Reshaping a nanobody against an Actinomycetota PIN domain protein

The target, a PIN domain-containing protein from Actinomycetota: MLILDSGGLSRLSQRTRRAAALIAALRDENLWPPVVPTVVIAESTSGAARTDTNVNRLLKSCDVETIVPETTARRAGYLRARAGAGSAVDALLVAMAEPGGTVLTGDRADLEALAAHAQGVVVEVV

The starting binder, a nanobody: EVQLVESGGGLVQAGGSLRLSCVASGITLNNGQMAWYRQPPGNERDWVATIFRDRTYYADSVKGRFTVSRDNAKNTLYLQMNSLEPEDTATYYCWDDGYRIWGQGTLVTVSS

A model of the two together, with the target as the first chain:
């Protein structure tokens, strides 16, 4: 399972050869489509069509996850308390990636602190 | 049709070594994420090690003792386990994150 945070979503949404190459590599690795939780959309969009164009285009090819079970939310709370770092959204992403999933991000610091308390969550920077 | 089959488990004395293998069939392994987990008797399944692309990751309890690797030409994931301790006793499972499948497990018993 590949989950995007707002940084990962932003980086993959760019209309560059680098972003296209990253997407191609993820497809070859059988990690496409990625999962994007709706809380990440709340962080990544403004409602202004011009500003949101690239993100909205990428989201059409993603699995938008609309459900966060209570057990997942409570797991996120546990991870955040143990790590002493990261936002509620960061902790939810790590909890949703358990077990053995990957969070794709632009900034690894908080997510790695959370992942240190999780089962087999990998943090990758793009 | 798609399967992961672990092997190489058995009884070993503390301080010994084993190499576990996980052979994939019905799929071709790639640079995607694969992992080893273990389930000690009467406990939940715990993460052991992950390989993704050219990077490897380990649980603190096994760092420096265990090495995960894969050989895509042989369609096989490996776990080299050195300096085994009684606490390493568990059923070891192979996991492929892309296909979201488990192997059936191989039992490792470490005697003191």
């Amino acid at each position: 399972m590949l989950i995007l945070d707002s940084g990962g979503l932003s980086r993959l949404s760019q209309r560059t050869r680098r972003a296209a190459a990253l997407i191609a590599a993820l497809r070859d690795e059988n990690l496409w489509p990625p999962v994007v939780p709706t809380v990440v959309i709340a962080e990544s969009t403004s409602g202004a069509a011009r500003t949101d164009t690239n993100v909205n285009r990428l989201l059409k090819s993603c699995d938008v996850e609309t459900i966060v079970p209570e057990t997942t939310a409570r797991r996120a709370g546990y991870l955040r308390a143990r790590a002493g770092a990261g936002s509620a959204v960061d902790a939810l992403l790590v909890a949703m990636a358990e077990p053995g999933g990957t969070v794709l991000t632009g900034d690894r610091a908080d997510l790695e602190a959370l992942a240190a308390h999780a089962q087999g969550v990998v943090v990758e920077v793009v | 049709e798609v399967q992961l089959v672990e092997s190489g488990g058995g009884l070993v004395q503390a301080g010994g070594s084993l190499r576990l293998s996980c052979v994939a069939s019905g799929i071709t392994l790639n640079n995607g994420q694969m992992a080893w987990y273990r389930q000690p008797p009467g406990n939940e399944r715990d993460w052991v090690a992950t390989i993704f692309r050219d990077r490897t990751y380990y649980a603190d309890s096994v760092k420096g003792r265990f090495t995960v690797s894969r050989d895509n030409a042989k369609n096989t994931l490996y776990l080299q386990m050195n300096s085994l301790e009684p606490e390493d006793t568990a059923t070891y499972y192979c996991w492929d994150d892309g296909y979201r499948i488990w192997g059936q497990g191989t039992l490792v018993t470490v005697s003191s």

The site combined a loop around the target's Pro99 and Gly100, strands carrying Thr102, Val122 and Glu124, the N-terminal Met1, and the end of a helix near Glu29 and Leu31. The nanobody met it with all three CDR loops plus framework residues Tyr37 and Trp47. Numbering runs sequentially along each chain, without an antibody scheme.

Every structure and binding outcome here came from computation rather than experiment.

Mutant 1. F52D, Y99Q and R100V came together. Binder Phe52, in CDR2, lay against target Leu31 and Glu124; in CDR3, Tyr99 rested on target Asn30 and Arg100 grazed Met1. With these swaps in place, the binder was predicted to underperform the starting design by far. No reliable pose emerged. Aspartate might have repelled Glu124, though any of the swaps could have been responsible.

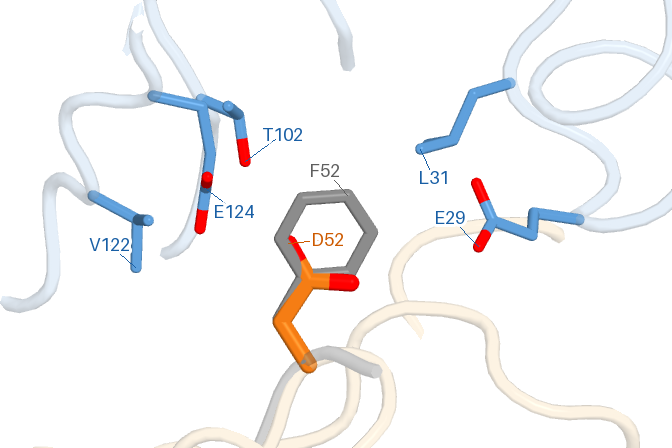
F52D laid onto the earlier pose near target Leu31 and Glu124, with the old side chain gray, the new one orange and target residues blue. These views use one predicted model apiece and draw its polar contacts as dashes; the discussion ignores those that don't recur across predictions.

Mutant 2. N31P changed a CDR1 residue lying against target Glu29, and W95F a CDR3 residue that brushed target Pro99 and Gly100. Under this pair, the modelled interaction was disfavoured. Its pose was uncertain, leaving open whether the stiffer backbone or the smaller ring mattered.

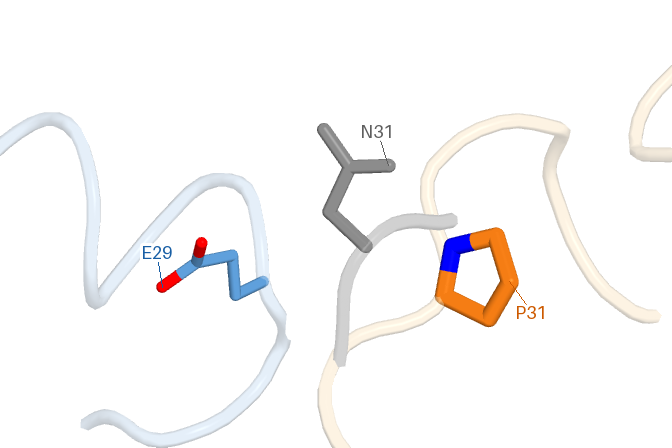
N31P laid onto the earlier pose beside target Glu29.

Mutant 3. Q33N shortened a CDR1 side chain that hydrogen-bonded to target Thr102 and the Gly100 backbone. The predicted strength of binding grew greatly, and this became the running best. Asparagine kept the same bonds, while binder Asn31 lost its packing on Glu29. The contacts did not explain the gain, though the shorter amide may have fitted more easily.

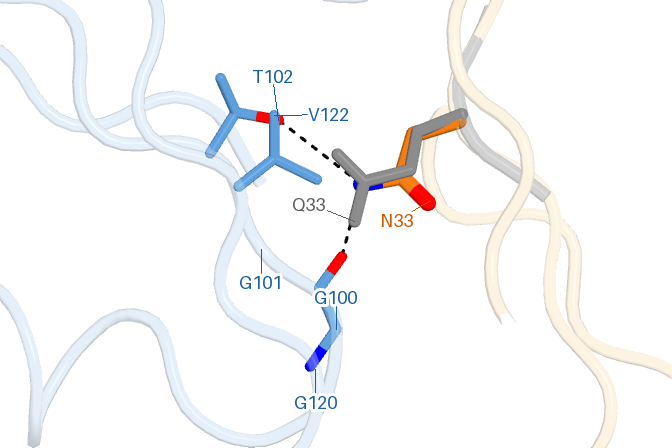
Q33N with target Gly100, Gly101 and Thr102.

Mutant 4. D97N removed the charge from a CDR3 residue hydrogen-bonded to the backbone of target Met1. The predicted interaction suffered. Asparagine kept that bond and added one between the backbones, so lost hydrogen bonding was not the explanation. Aspartate's negative charge may have suited the target's positive amino terminus.

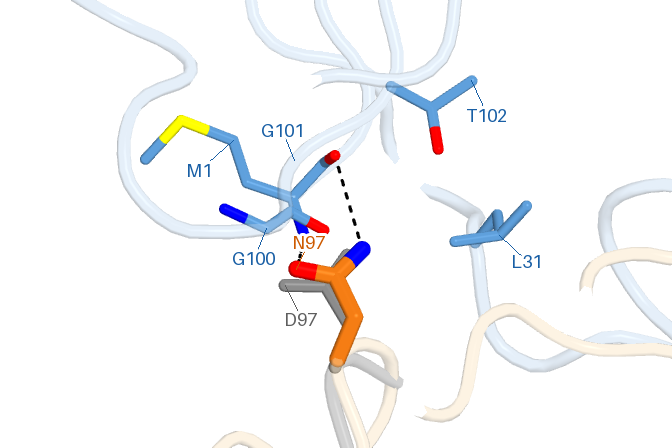
D97N near target Met1 and Gly101.

Mutant 5. F52M replaced the ring now resting on target Leu31, Val122 and Glu124, and R100G removed the side chain grazing Met1. In this mutant, the computed bond with the target was far weaker than in the running best. The model found no dependable pose. Methionine lacks a flat ring and glycine loosens a loop, but their effects could not be separated.

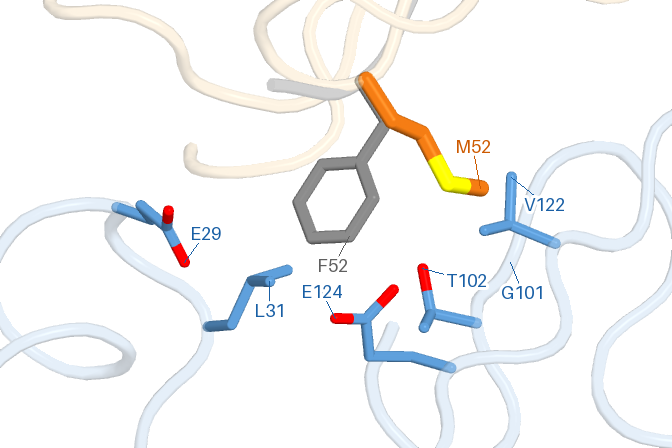
F52M laid onto the earlier pose near target Leu31, Val122 and Glu124.

Mutant 6. G32I added bulk in CDR1 where glycine just reached target Glu29, and Y57Q replaced a CDR2 ring lying on target Val122. Together they strongly disfavoured predicted binding, and the pose became uncertain. A constrained CDR1 or poorer nonpolar cover for Val122 could each have contributed.

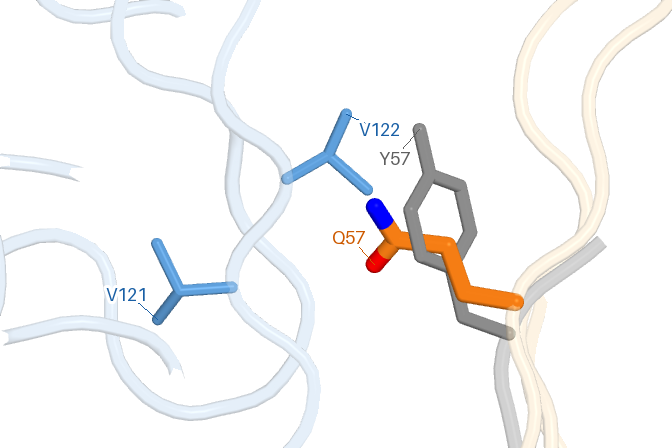
Y57Q beside target Val121 and Val122.

Mutant 7. N33H, Y57F and G98R touched all three loops. Binder Asn33 had bonded to target Gly100 and Thr102, Tyr57 had covered Val122, and Gly98 had skimmed target Asn30. With these swaps, the binder was predicted to outperform the running best, and all three were carried forward.

His33 kept the Thr102 bond, bonded to the Gly101 backbone and packed against Gly100, Gly101 and Val122. Phe57 stayed on Val122. Arg98 lay against target Asn30 and bonded to its backbone, while binder Tyr99 lost its contact there. Binder Asn31 regained Glu29, and Phe52 reached Thr102. Histidine's flat, polar ring plausibly suited the exposed glycine backbone, but no single swap could be credited.

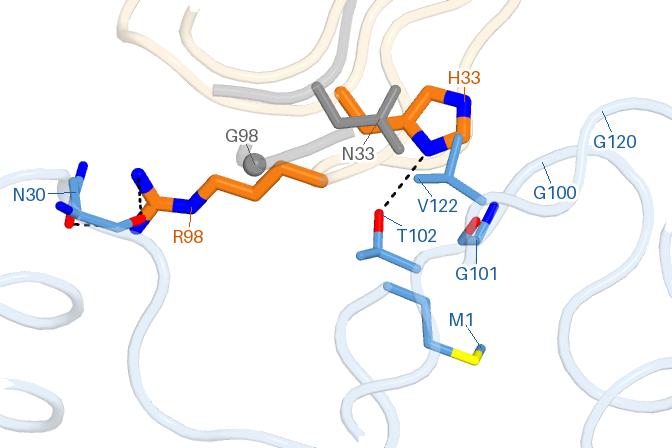
N33H and G98R with target Asn30, Gly100, Gly101, Thr102 and Val122.

Mutant 8. N31P returned, this time with M34N. In CDR1, Asn31 leaned on target Glu29, while Met34 had no lasting target contact. Under this pair, the modelled interaction was favoured, making it the running best. Pro31 still leaned on Glu29 and Asn34 made no steady contact, so the contacts offered no explanation. A change in loop shape was possible. Proline had fared differently in mutant 2, with another partner swap and background.

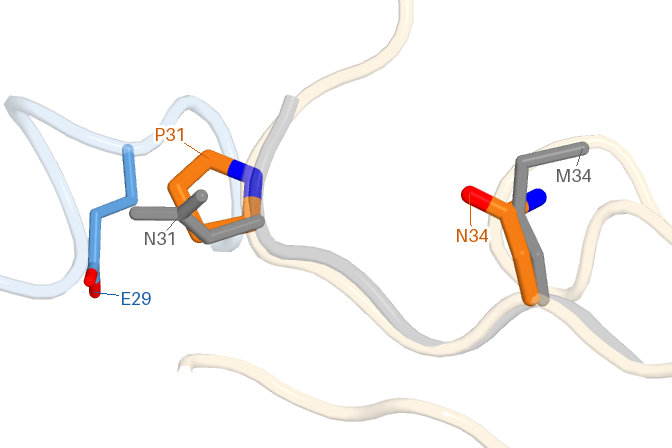
N31P and M34N, with target Glu29.

Mutant 9. F52A alone removed the binder ring lying across target Leu31, Thr102 and Glu124. The predicted strength of binding shrank sharply, with no trustworthy pose. A methyl group was probably too small to span this patch between the target's loop and strands.

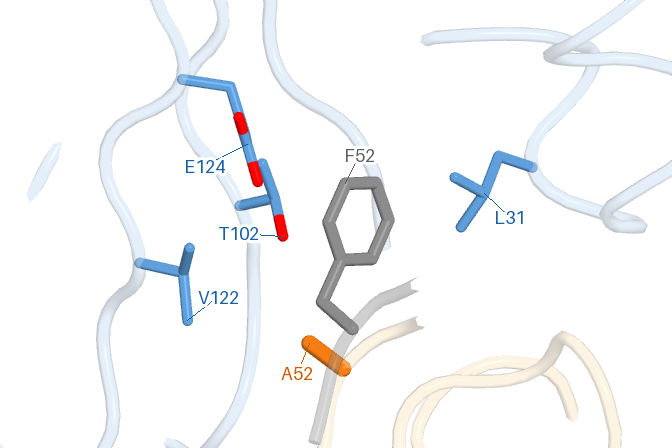
F52A with target Leu31, Thr102 and Glu124.

Mutant 10. D97K reversed the charge of a binder residue now bonded to the backbones of target Met1 and Gly101. The predicted interaction suffered badly, and no convincing pose remained. Lysine's side chain cannot accept hydrogen bonds and may have repelled the amino terminus. That reading fitted the milder loss with neutral asparagine.

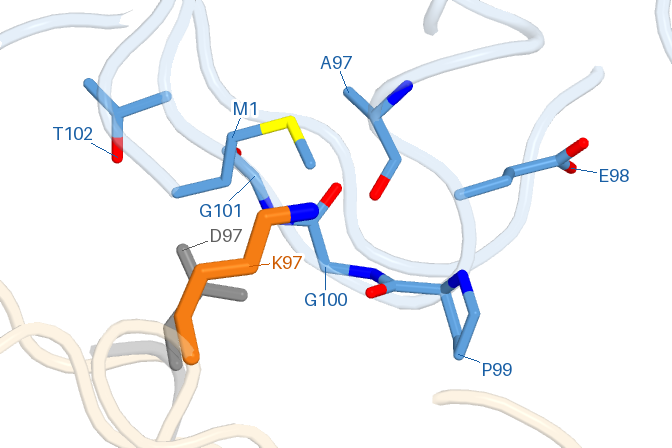
D97K laid onto the earlier pose near target Met1 and Gly101.

Mutant 11. R100I replaced a binder arginine that by now lay along target Met1 and hydrogen-bonded to the backbones of Ala97, Glu98 and Pro99. In this mutant, the computed bond was far weaker than in the running best. The pose was unresolved. Isoleucine likely lacked both the reach and the donors for those backbone carbonyls, as would the valine and glycine tried earlier.

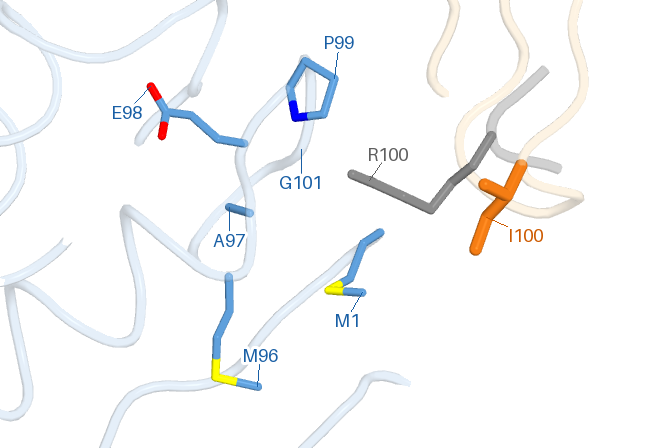
R100I with target Met1, Ala97, Glu98 and Pro99.

Mutant 12. H33N, F57M and R100W altered the binder's histidine at target Gly101 and Thr102, its ring on Val122, and its arginine at the Ala97 to Pro99 backbone. The combination heavily disfavoured predicted binding. The nanobody adopted a different pose, with Asn33 on target Met1, Met57 on Gly100 and Trp100 on Thr71. Losing arginine's bonds was a plausible cause, given mutant 11, although the other swaps may have contributed.

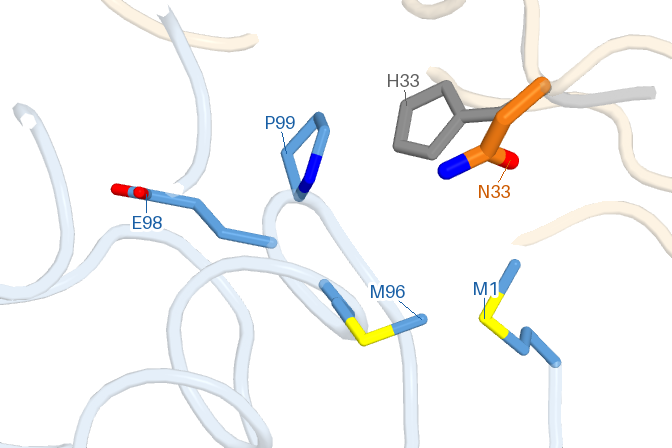
H33N near target Met1 and Pro99, with the old binder laid onto the new pose.

Mutant 13. G32S added a small side chain where the binder's glycine only brushed target Leu31. With it in place, the binder was predicted to fall far short of the running best. No firm pose was found. So faint a contact could not explain the loss; glycine may have allowed a backbone shape that other residues adopt less readily.

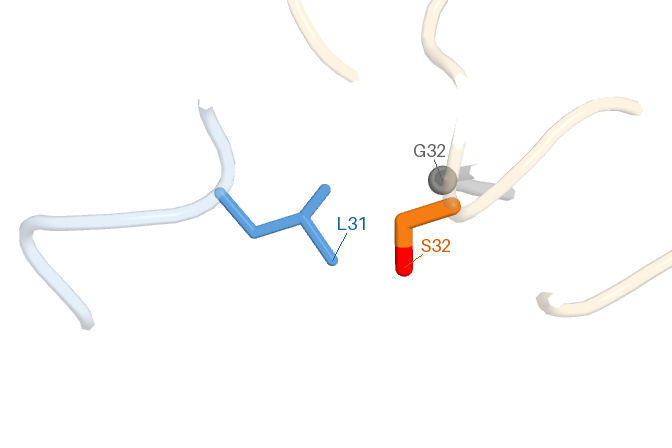
G32S laid onto the earlier pose beside target Leu31.

Mutant 14. P31M, R53Y and R98T came together. Binder Pro31 had rested on target Glu29, Arg53 in CDR2 had formed a salt bridge with it, and Arg98 had held target Asn30. Under these swaps, the modelled interaction was strongly disfavoured.

Met31 packed on Glu29 and bonded to it through its own backbone, but Tyr53 lay on target Leu31 with no salt bridge, and Thr98 hardly reached Asn30. Binder His33 also lost Val122, and Phe52 lost Leu31. Giving up both arginines probably outweighed the new contacts, though neither was tested alone.

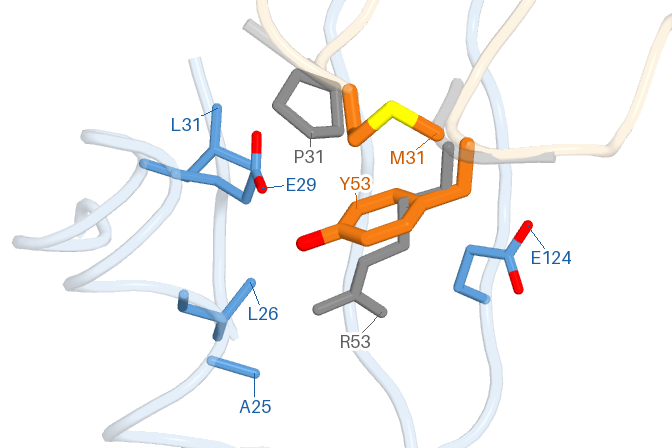
R53Y and P31M with target Glu29 and Leu31.

Mutant 15. G32D and F52L changed the binder glycine skimming target Leu31 and the ring covering Leu31, Thr102 and Glu124. The predicted strength of binding shrank steeply, without a settled pose. Both positions had been sensitive alone, so either an acid near Glu29 or the missing ring might have been enough.

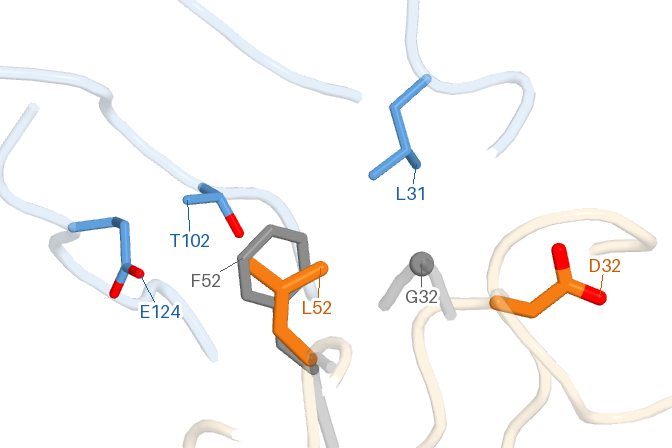
F52L and G32D with target Leu31, Thr102 and Glu124.

Mutant 16. N30F put a ring at a CDR1 position that no longer had steady target contact. The predicted interaction was essentially unaffected, and the running best stayed. Phenylalanine made no lasting contact either, which probably explained the tolerance.

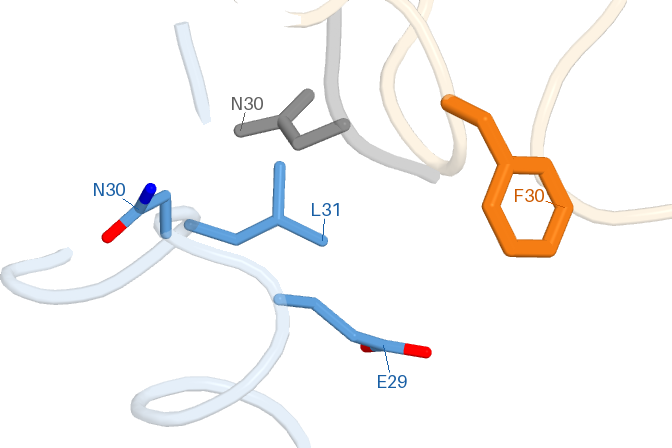
N30F near target Glu29, Asn30 and Leu31.

Mutant 17. F52Y added a hydroxyl to the binder ring on target Leu31, Thr102 and Glu124. In this mutant, the computed bond was weaker than in the running best. Tyrosine hydrogen-bonded to Glu124 and packed on it, Thr102 and Val122, but left Leu31. The new bond apparently did not repay that shift. Still, this aromatic replacement was the only one at position 52 to retain a clear pose.

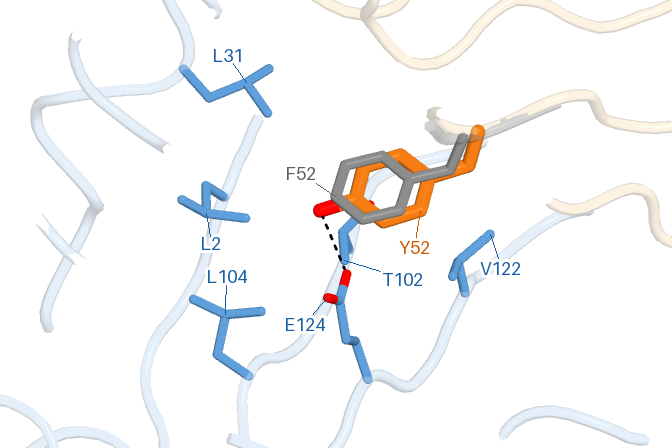
F52Y with target Leu31, Thr102, Val122 and Glu124.

Mutant 18. N30I, P31R and G32E rewrote a stretch of CDR1 where Asn30 had no steady contact, Pro31 lay on target Glu29 and Gly32 grazed target Leu31. Together they disfavoured predicted binding. Ile30 stayed clear of the target, Arg31 gained a salt bridge to Glu29, and Glu32 brushed Glu29 and Leu31. Binder Arg98 lost its bond to target Asn30. Replacing glycine may again have been costly, although the pose survived and the loss was smaller than with serine alone.

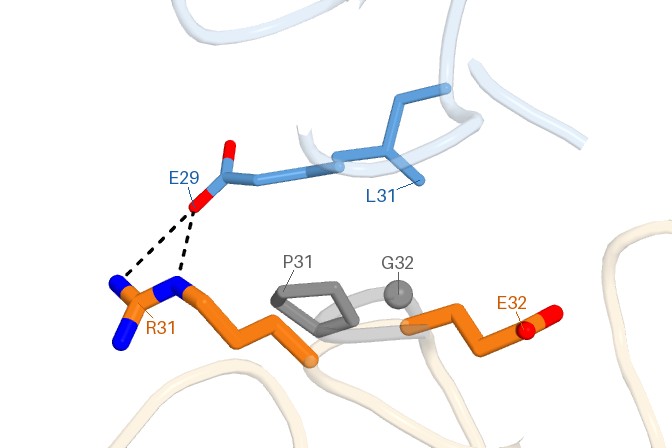
P31R and G32E with target Glu29 and Leu31.

The best design overall was mutant 8, carrying N31P, Q33H, M34N, Y57F and G98R. It was predicted to bind far better than the start, with a confidently modelled interface.

The final sequence: EVQLVESGGGLVQAGGSLRLSCVASGITLNPGHNAWYRQPPGNERDWVATIFRDRTFYADSVKGRFTVSRDNAKNTLYLQMNSLEPEDTATYYCWDDRYRIWGQGTLVTVSS

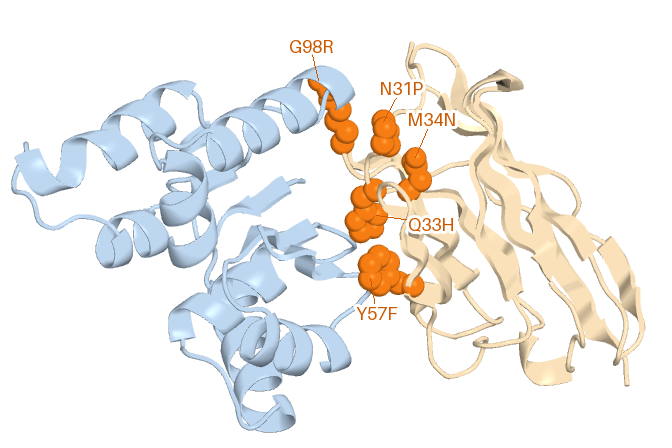
The final complex, with the target pale blue, the binder pale orange and side chains that differ from the start as orange spheres.

For this target, the predictions favour polar groups that meet exposed backbone, flanked by aromatic rings. The clearest preferences were binder Phe52 across target Leu31, Thr102 and Glu124, the acidic Asp97 at Met1, Arg100 reaching the Ala97 to Pro99 backbone, and glycine at 32. At 33, asparagine beat glutamine, and histidine served in the best combination, both bonding to Thr102 and the neighbouring glycine backbone.

The preferred model also used binder Phe57 on target Val122, Arg98 on Asn30 and Pro31 on Glu29, though none was isolated. Arg53 and Arg55 formed salt bridges with target Glu29 and Glu124, the latter despite nearby target Arg108. Binder Tyr37, Trp95 and Trp102 surrounded target Pro99, and Trp47 covered Gln119 and Gly120.

Binder position 30 had room for change. Elsewhere, the predictions argue against losing the ring at 52 or adding a hydroxyl to it, neutralizing or reversing the charge at 97, putting a nonpolar residue at 100, or adding a side chain at 32.